The starting design is a nanobody (VHH) that lays its framework and CDR residues against a hydrophobic loop of its target, a NIL domain-containing protein from Sphingomonas. All structures and outcomes here are computed, and none has been confirmed by experiment.

Target sequence: MTVRFHVAGVASPDLPLRVLNLLAVRSIAVDEARVERDGDTYRIGVAVSGLEEGVAELLLAKMGALVLVESASLG

Starting design: EVQLVESGGGLVQPGRSLTLSCAASGFLARFSSVGWYRQAPGKQRELVAAISGGKPYYADSVKGRFTISRDNAKNSIYLQMNSLRPEDTALYYCAASTGSDLGQDYWGQGTQVTVSS

Here is the predicted structure of the unmutated complex.
């Protein structure tokens, strides 16, 4: 099953890397990553598959706790 | 080790002003980004204001009313809150990020702001 994360935050150059790093340190392969800038905001989309039970909620909570993140959600 | 300690919260009437301060225990200049978050009871924490790369950012709900600033010489981050409304009632957190080491983040414990008649 494919899970899609959506993160919006202040358009700092390091923010997309910090989002992806949450997956990388857990050895989770990314199926698709998109980074779009809308003015002073980055919108970051990440698609992954094969997550174990509860991992999507854990990752969502960690994405929402990153400094400069305005919102994080599952699509 | 870096610690962030907020102060300046309190009970104020609508329409009044309040200044929050955040004292950093290390060199504030090492942080590429600083910010203020708030969390009201039963709601998710939300970004209120931030400075990244010297540029300020504000949530739409506070634009024109709140001003974020940082003073690296005093190792302090400030939030000037004008024209306060009851919906601004929340626990306000200071936060900072180095931007190095893939985003090492630091959070304060929070200071309560209550806007009520």
């Amino acid at each position: 099953m494919t899970v899609r994360f959506h993160v919006a935050g202040v358009a700092s150059p390091d923010l997309p890397l910090r989002v992806l790093n949450l997956l990388a340190v857990r050895s989770i392969a990314v199926d698709e990553a998109r980074v779009e800038r809308d003015g002073d905001t980055y919108r970051i989309g990440v698609a992954v598959s094969g997550l174990e039970e509860g991992v999507a909620e854990l990752l969502l909570a960690k994405m929402g706790a990153l400094v400069l993140v305005e919102s994080a959600s599952l699509g | 080790e870096v610690q962030l300690v907020e102060s300046g919260g309190g009970l104020v009437q609508p329409g009044r002003s309040l200044t929050l301060s955040c004292a950093a225990s290390g060199f504030l200049a090492r942080f590429s980004s600083v910010g203020w978050y708030r969390q009201a009871p039963g709601k998710q924490r939300e970004l209120v204001a931030a400075i990244s790369g010297g540029k300020p950012y504000y949530a739409d709900s506070v634009k024109g009313r709140f001003t974020i600033s940082r003073d690296n010489a005093k190792n302090s981050i400030y939030l000037q809150m004008n024209s306060l409304r009851p919906e601004d009632t929340a626990l306000y957190y200071c936060a900072a990020s180095t931007g190095s080491d893939l985003g090492q983040d630091y959070w304060g414990q929070g200071t309560q702001v209550t806007v009520s008649s």

Numbering runs sequentially along each chain, with no antibody scheme applied. The binder's Ala95, Ser97, Asp105 and Trp107 surround target Val67, while its Ser33 and Leu47 rest on target Leu68, with Leu47 also reaching Glu70. Binder Tyr37 and Asp105 hydrogen-bond to the backbone of this loop. Salt bridges join binder Lys55 to target Asp40 and binder Asp105 to target Arg18, and the binder's Tyr57 and Leu102 touch target Val10 and Asn21, respectively. Each variant is made from and compared with the template, meaning the best design so far.

Following S33D/S100Y/D105M, the binder is predicted to hold the target less tightly. The edits alter a contact with target Leu68, enlarge a residue with no steady partner and remove the charge paired with target Arg18. The variant cannot be placed reliably, and no single edit can be blamed. The starting design remains the template.

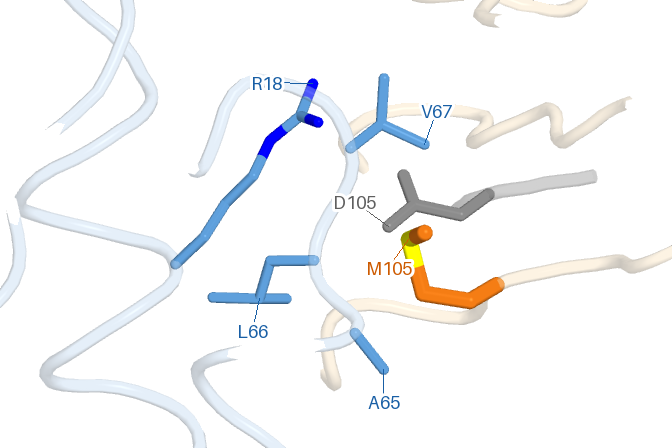
D105M is shown with the old side chain in gray, the new one in orange, and target Arg18, Ala65, Leu66 and Val67 in blue. Here and below, any dashes link polar atoms that lie close in one sampled model; the discussion ignores those that don't recur across predictions.

For G53Y/S97A/D105M, predicted binding is higher. Where binder Gly53 had no steady contact, tyrosine lies against target Pro13 and Asp14 and hydrogen-bonds to the latter. Ala97 stays on target Val67, and Met105 trades the aspartate's salt bridge and backbone hydrogen bond for nonpolar contact with both Leu66 and Val67. Elsewhere, binder Ser32 and Thr98 gain hydrogen bonds to target Asp14 and Arg18, respectively, and Leu102 reaches target Leu17. Wider coverage plausibly explains the gain, though the edits share the credit. All three enter the template.

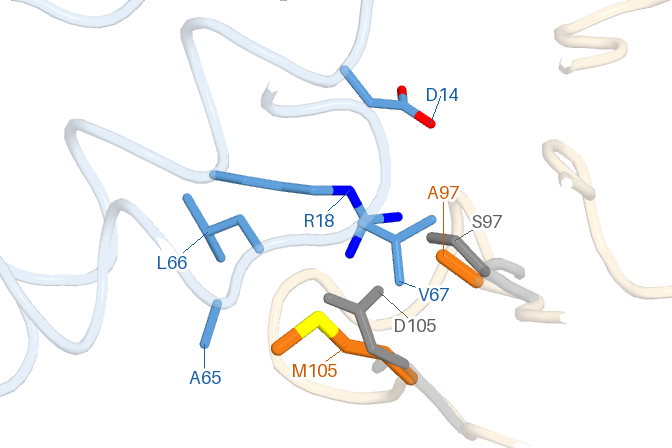
D105M and S97A appear with target Asp14, Arg18, Leu66 and Val67.

The G103R variant is expected to bind about as strongly as the template. Like the glycine, the arginine only grazes target Arg18 and Asn21, so its length and charge seem to find no use. The edit is not kept.

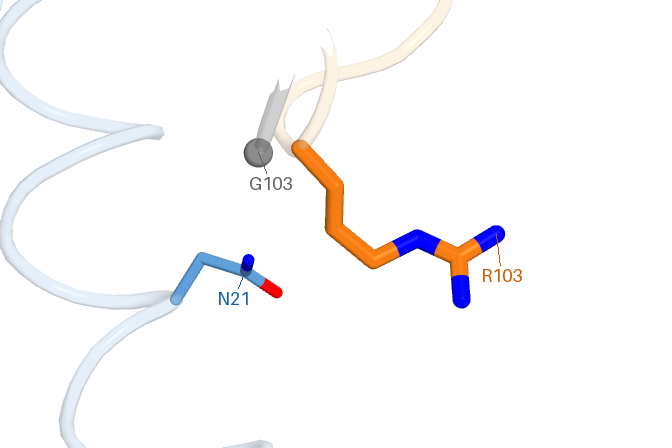
G103R is drawn with target Asn21.

Y53N/L102R/M105N against the template is weaker in prediction. It replaces the ring on target Pro13 and Asp14, the leucine on Leu17, Arg18 and Asn21, and the methionine on Leu66 and Val67. No dependable pose emerges. Losing so much nonpolar surface is a likely cause, and the edits are dropped.

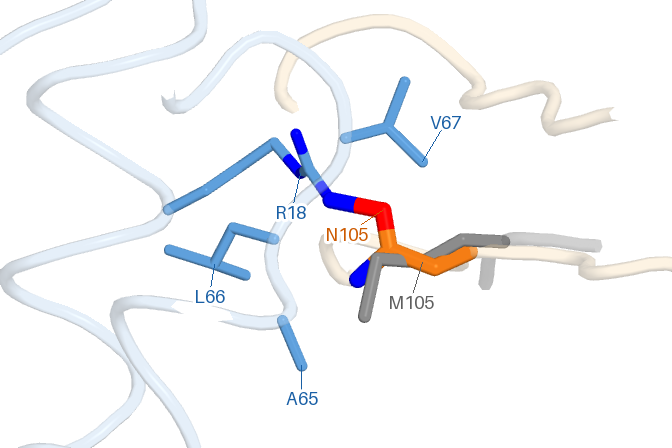
M105N is shown with target Arg18, Leu66 and Val67.

Following S32T/Y57N, the binder is expected to bind less tightly, and the template stands. Binder Ser32 had hydrogen-bonded to target Asp14, while Tyr57 lay across target Val10, Asp40 and Glu70, hydrogen-bonding to Glu70. Asparagine may be too short to span that patch, but the pose is uncertain and threonine's extra methyl could also matter.

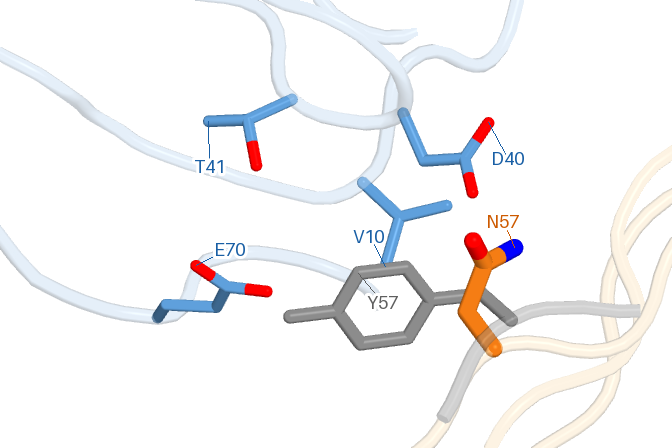
Y57N appears with target Val10, Asp40, Thr41 and Glu70.

For Y57V/G99N/L102F, computed binding is far lower. Valine removes the ring over target Val10, asparagine replaces a flexible glycine skimming target Asp14 and Arg18, and phenylalanine adds bulk where leucine met the target helix. Without a trustworthy pose or single edits to compare, their effects cannot be separated. None is retained.

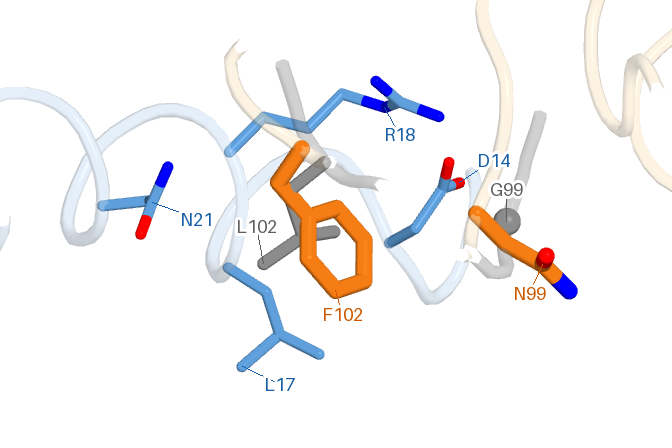
L102F and G99N are drawn with target Asp14, Leu17, Arg18 and Asn21.

The S33F variant is predicted to bind far less strongly and is discarded. Binder Ser33, in CDR1, sits directly against target Leu68. The variant finds no settled position, which suggests that this spot lacks room for a phenyl ring, however well the ring might suit leucine chemically.

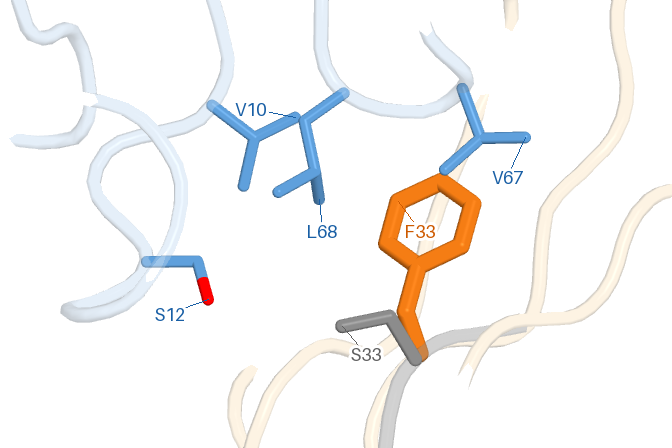
S33F is shown with target Val10, Ser12, Val67 and Leu68.

S33F/A95W/L102Q, compared with the template, is modelled as far weaker and is also set aside. Large rings replace small side chains on target Leu68 and Val67, and a polar amide replaces the leucine on the target helix. The new contacts are unresolved. S33F could account for the loss alone, so little follows about its companions.

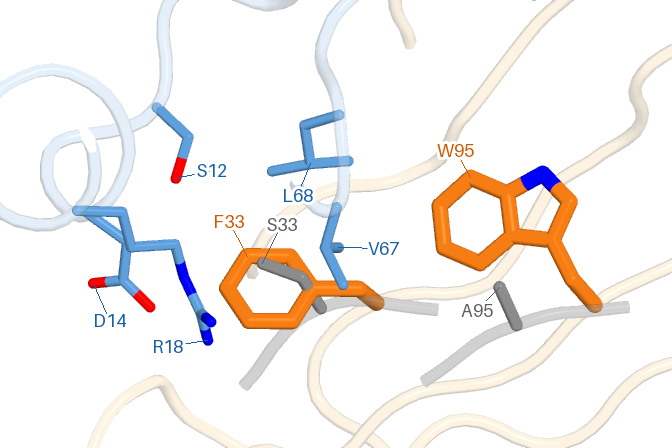
S33F and A95W appear with target Ser12, Asp14, Arg18, Val67 and Leu68.

Following S52L, modelled binding is less tight, so serine stays. The hydroxyl of binder Ser52, in CDR2, hydrogen-bonds to target Ser12. Leucine cannot make that bond and takes more space. Either could explain the loss, although the variant gives no reliable pose to check.

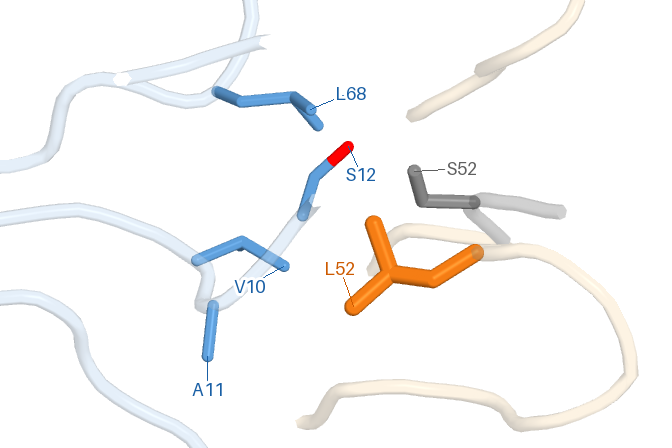
S52L is laid onto the earlier design's pose, with target Val10, Ala11, Ser12 and Leu68.

For Y53R/A96S/G99Y, expected binding is lower, and the template is unchanged. Binder Ala96 only brushed target Val67, as Gly99 did Asp14 and Arg18, so the clearest sacrifice is the tyrosine on target Pro13 and Asp14. Arginine could in principle pair with Asp14, but no convincing pose supports this, and the CDR3 edits may contribute to the loss.

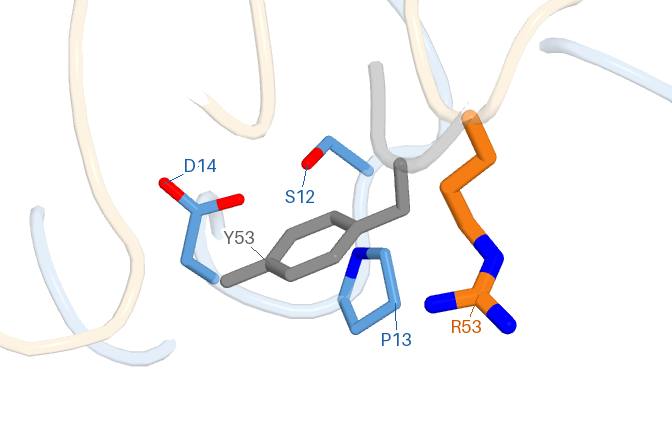
Y53R is drawn with target Ser12, Pro13 and Asp14.

The Y57R variant is computed to bind much less strongly and is not carried forward. Target Asp40 and Glu70 might seem to invite a positive charge, yet the variant cannot be positioned with confidence. The tyrosine's flat ring, which also covers target Val10, apparently offers more than charge pairing does.

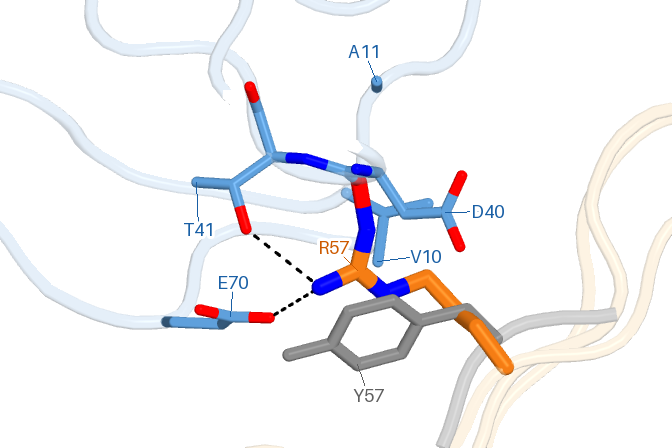
Y57R is shown with target Val10, Asp40, Thr41 and Glu70.

M105Y against the template is roughly equivalent in predicted binding. Tyrosine covers target Leu66 and Val67 as methionine does, and binder Trp107 gains a hydrogen bond to the backbone of target Ala65 without clear benefit. The position seems to accept different large side chains with nonpolar surface. Methionine stays.

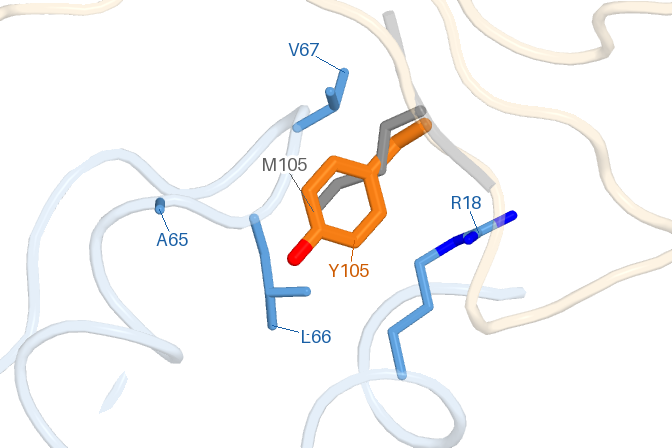
M105Y appears with target Arg18, Ala65, Leu66 and Val67.

Following S52Y/Y53K/D101E, the binder is predicted to hold far less tightly. Two adjacent CDR2 residues change together, one bonded to target Ser12 and the other lying on Pro13 and Asp14, whereas binder Asp101 scarcely met target Arg18. The CDR2 edits are the likelier cause, but there is no firm pose to confirm it. All three are dropped.

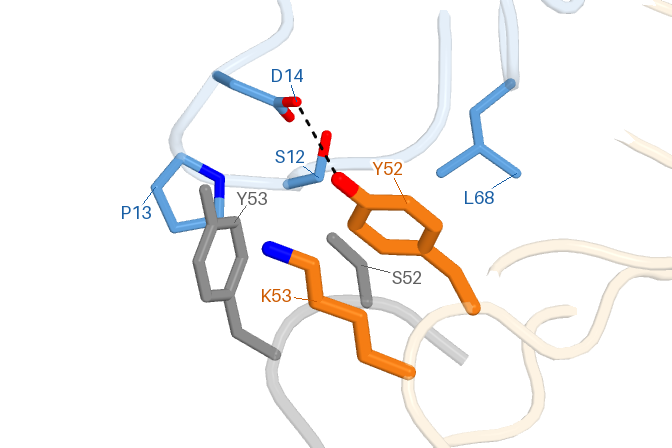
S52Y and Y53K are drawn with target Ser12, Pro13, Asp14 and Leu68.

For S33D, predicted binding is far higher. The aspartate keeps the contact with target Leu68, hydrogen-bonds to Ser12 and lies against Arg18 in a salt bridge. Binder Ser52 also settles against target Ser12, while Leu102 loses its backbone hydrogen bond to Arg18. A compact acid seems to fit where phenylalanine does not, and its new bonds appear to outweigh the like charge of nearby target Asp14. Though it was part of a losing combination on the starting design, the edit now joins the template.

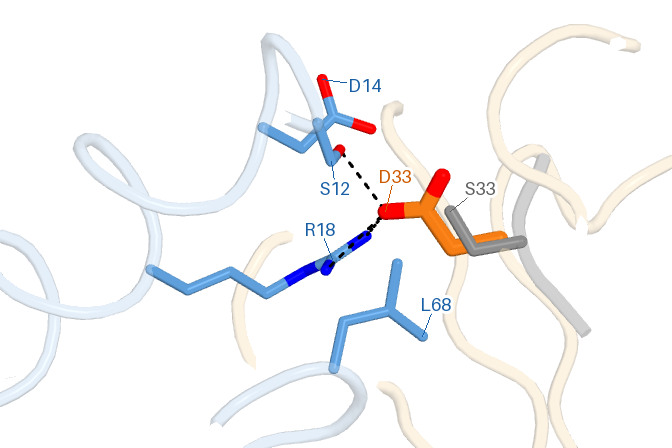
S33D is shown with target Ser12, Asp14, Arg18 and Leu68.

The T98S/G99P variant is expected to bind more strongly and becomes the template. The edited residues' contacts do not explain this: Ser98 loses threonine's faint touch on target Asp14 and Arg18, and Pro99 merely skims Asp14, as glycine did. Binder Met105 does gain contact with target Arg18. Proline may steady CDR3 in a useful shape, but neither edit is tested alone.

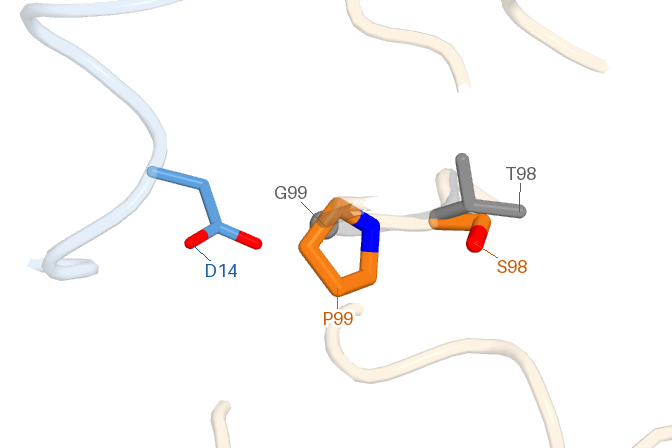
T98S and G99P appear with target Asp14.

A50N/Y53K/L102T, set against the template, is far weaker in prediction and is not kept. More polar side chains replace the alanine on target Leu68, the tyrosine on Pro13 and Asp14, and the leucine on Leu17 and Asn21. Lost nonpolar packing is a reasonable reading, although the variant's placement is unclear.

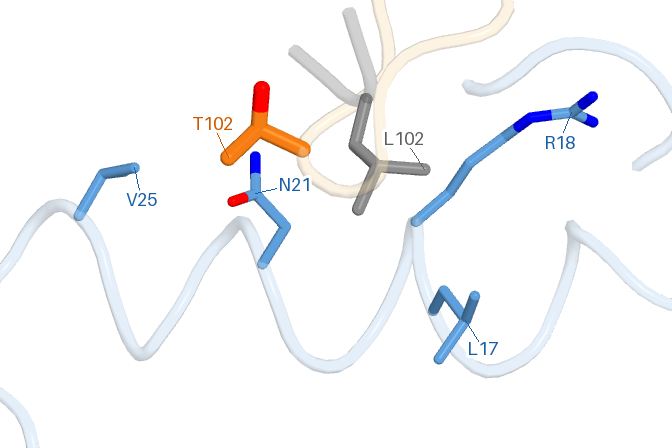
L102T is laid onto the earlier design's pose, with target Leu17, Arg18, Asn21 and Val25.

Following S100Y, the binder is modelled to hold about as tightly as the template, which keeps its serine. Neither side chain has a lasting target contact. Every edit in S33D/S100Y/D105M is now present without apparent harm, which suggests that the earlier loss depended on the surrounding sequence.

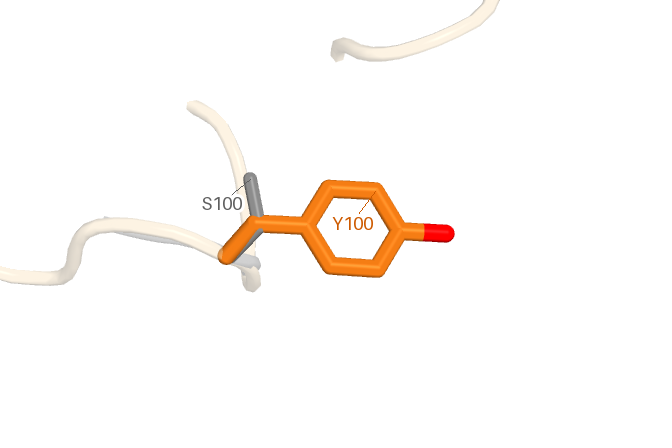
S100Y is shown with no target residue close enough to draw.

For Y53P/Y57R, computed binding is far lower, and both edits are rejected. Proline still touches target Pro13 but gives up Asp14, and binder Ser52 loses its hydrogen bond to target Ser12. Arg57 stays on target Val10, hydrogen-bonds to Thr41 and the Asp40 backbone, and forms a salt bridge with Glu70. These bonds look attractive, but Y57R also loses heavily alone, so the proline need not be the whole cause.

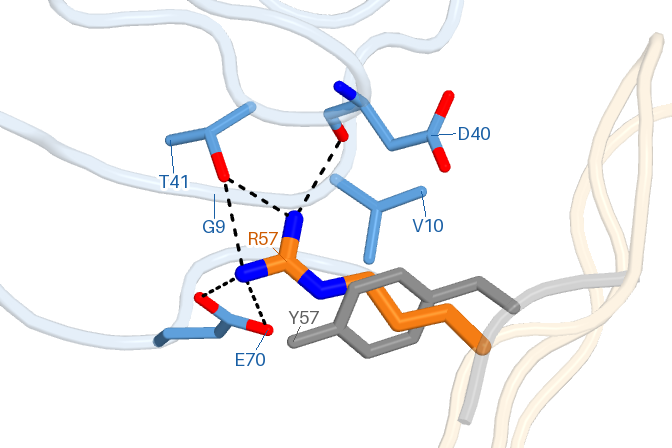
Y57R is drawn with target Gly9, Val10, Asp40, Thr41 and Glu70.

The best design overall carries S33D/G53Y/S97A/T98S/G99P/D105M. It is predicted to bind far more strongly than the starting design, with moderate confidence in the modelled interface.

Final design: EVQLVESGGGLVQPGRSLTLSCAASGFLARFSDVGWYRQAPGKQRELVAAISYGKPYYADSVKGRFTISRDNAKNSIYLQMNSLRPEDTALYYCAAASPSDLGQMYWGQGTQVTVSS

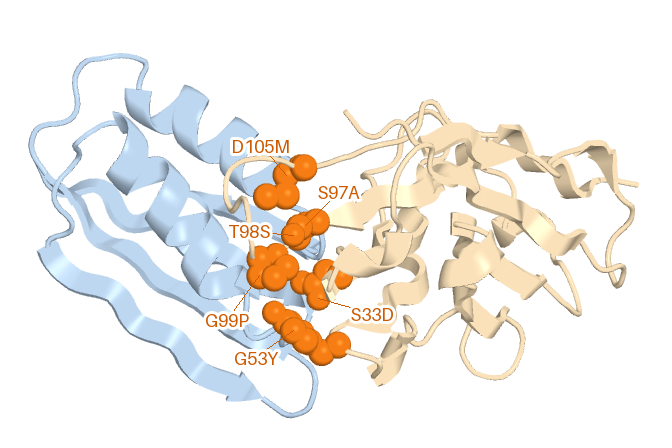
The whole final complex shows the target in pale blue, the binder in pale orange and the side chains that differ from the start as orange spheres.

The predictions favor a binder that encloses target Val67 and Leu68 in nonpolar surface and makes specific polar bonds alongside. The binder's Leu47, Ala50, Ala95, Ala97 and Trp107 line that core, Tyr37 bonds to the target backbone, and methionine or tyrosine serves at position 105. The clearest single gain is a compact acid at binder position 33, facing target Ser12 and Arg18. Around it, the favored binder has serines at 32 and 52 for target Asp14 and Ser12, tyrosines at 53 and 57 over target Pro13 and Val10, Lys55 paired with target Asp40, and Leu102 on the target helix, with Ser98 and Pro99 together in CDR3. Support for binder positions 32, 50, 53, 95, 97, 98, 99 and 102 comes only from combined edits, and Lys55 and the framework contacts are never varied.

The predictions argue against bulky hydrophobic side chains at binder positions 33 and 52, against trading Tyr57 for arginine and, less directly, against replacing Tyr53 or Leu102. Larger side chains tried at binder positions 100 and 103, which hardly reach the target, bring no predicted gain.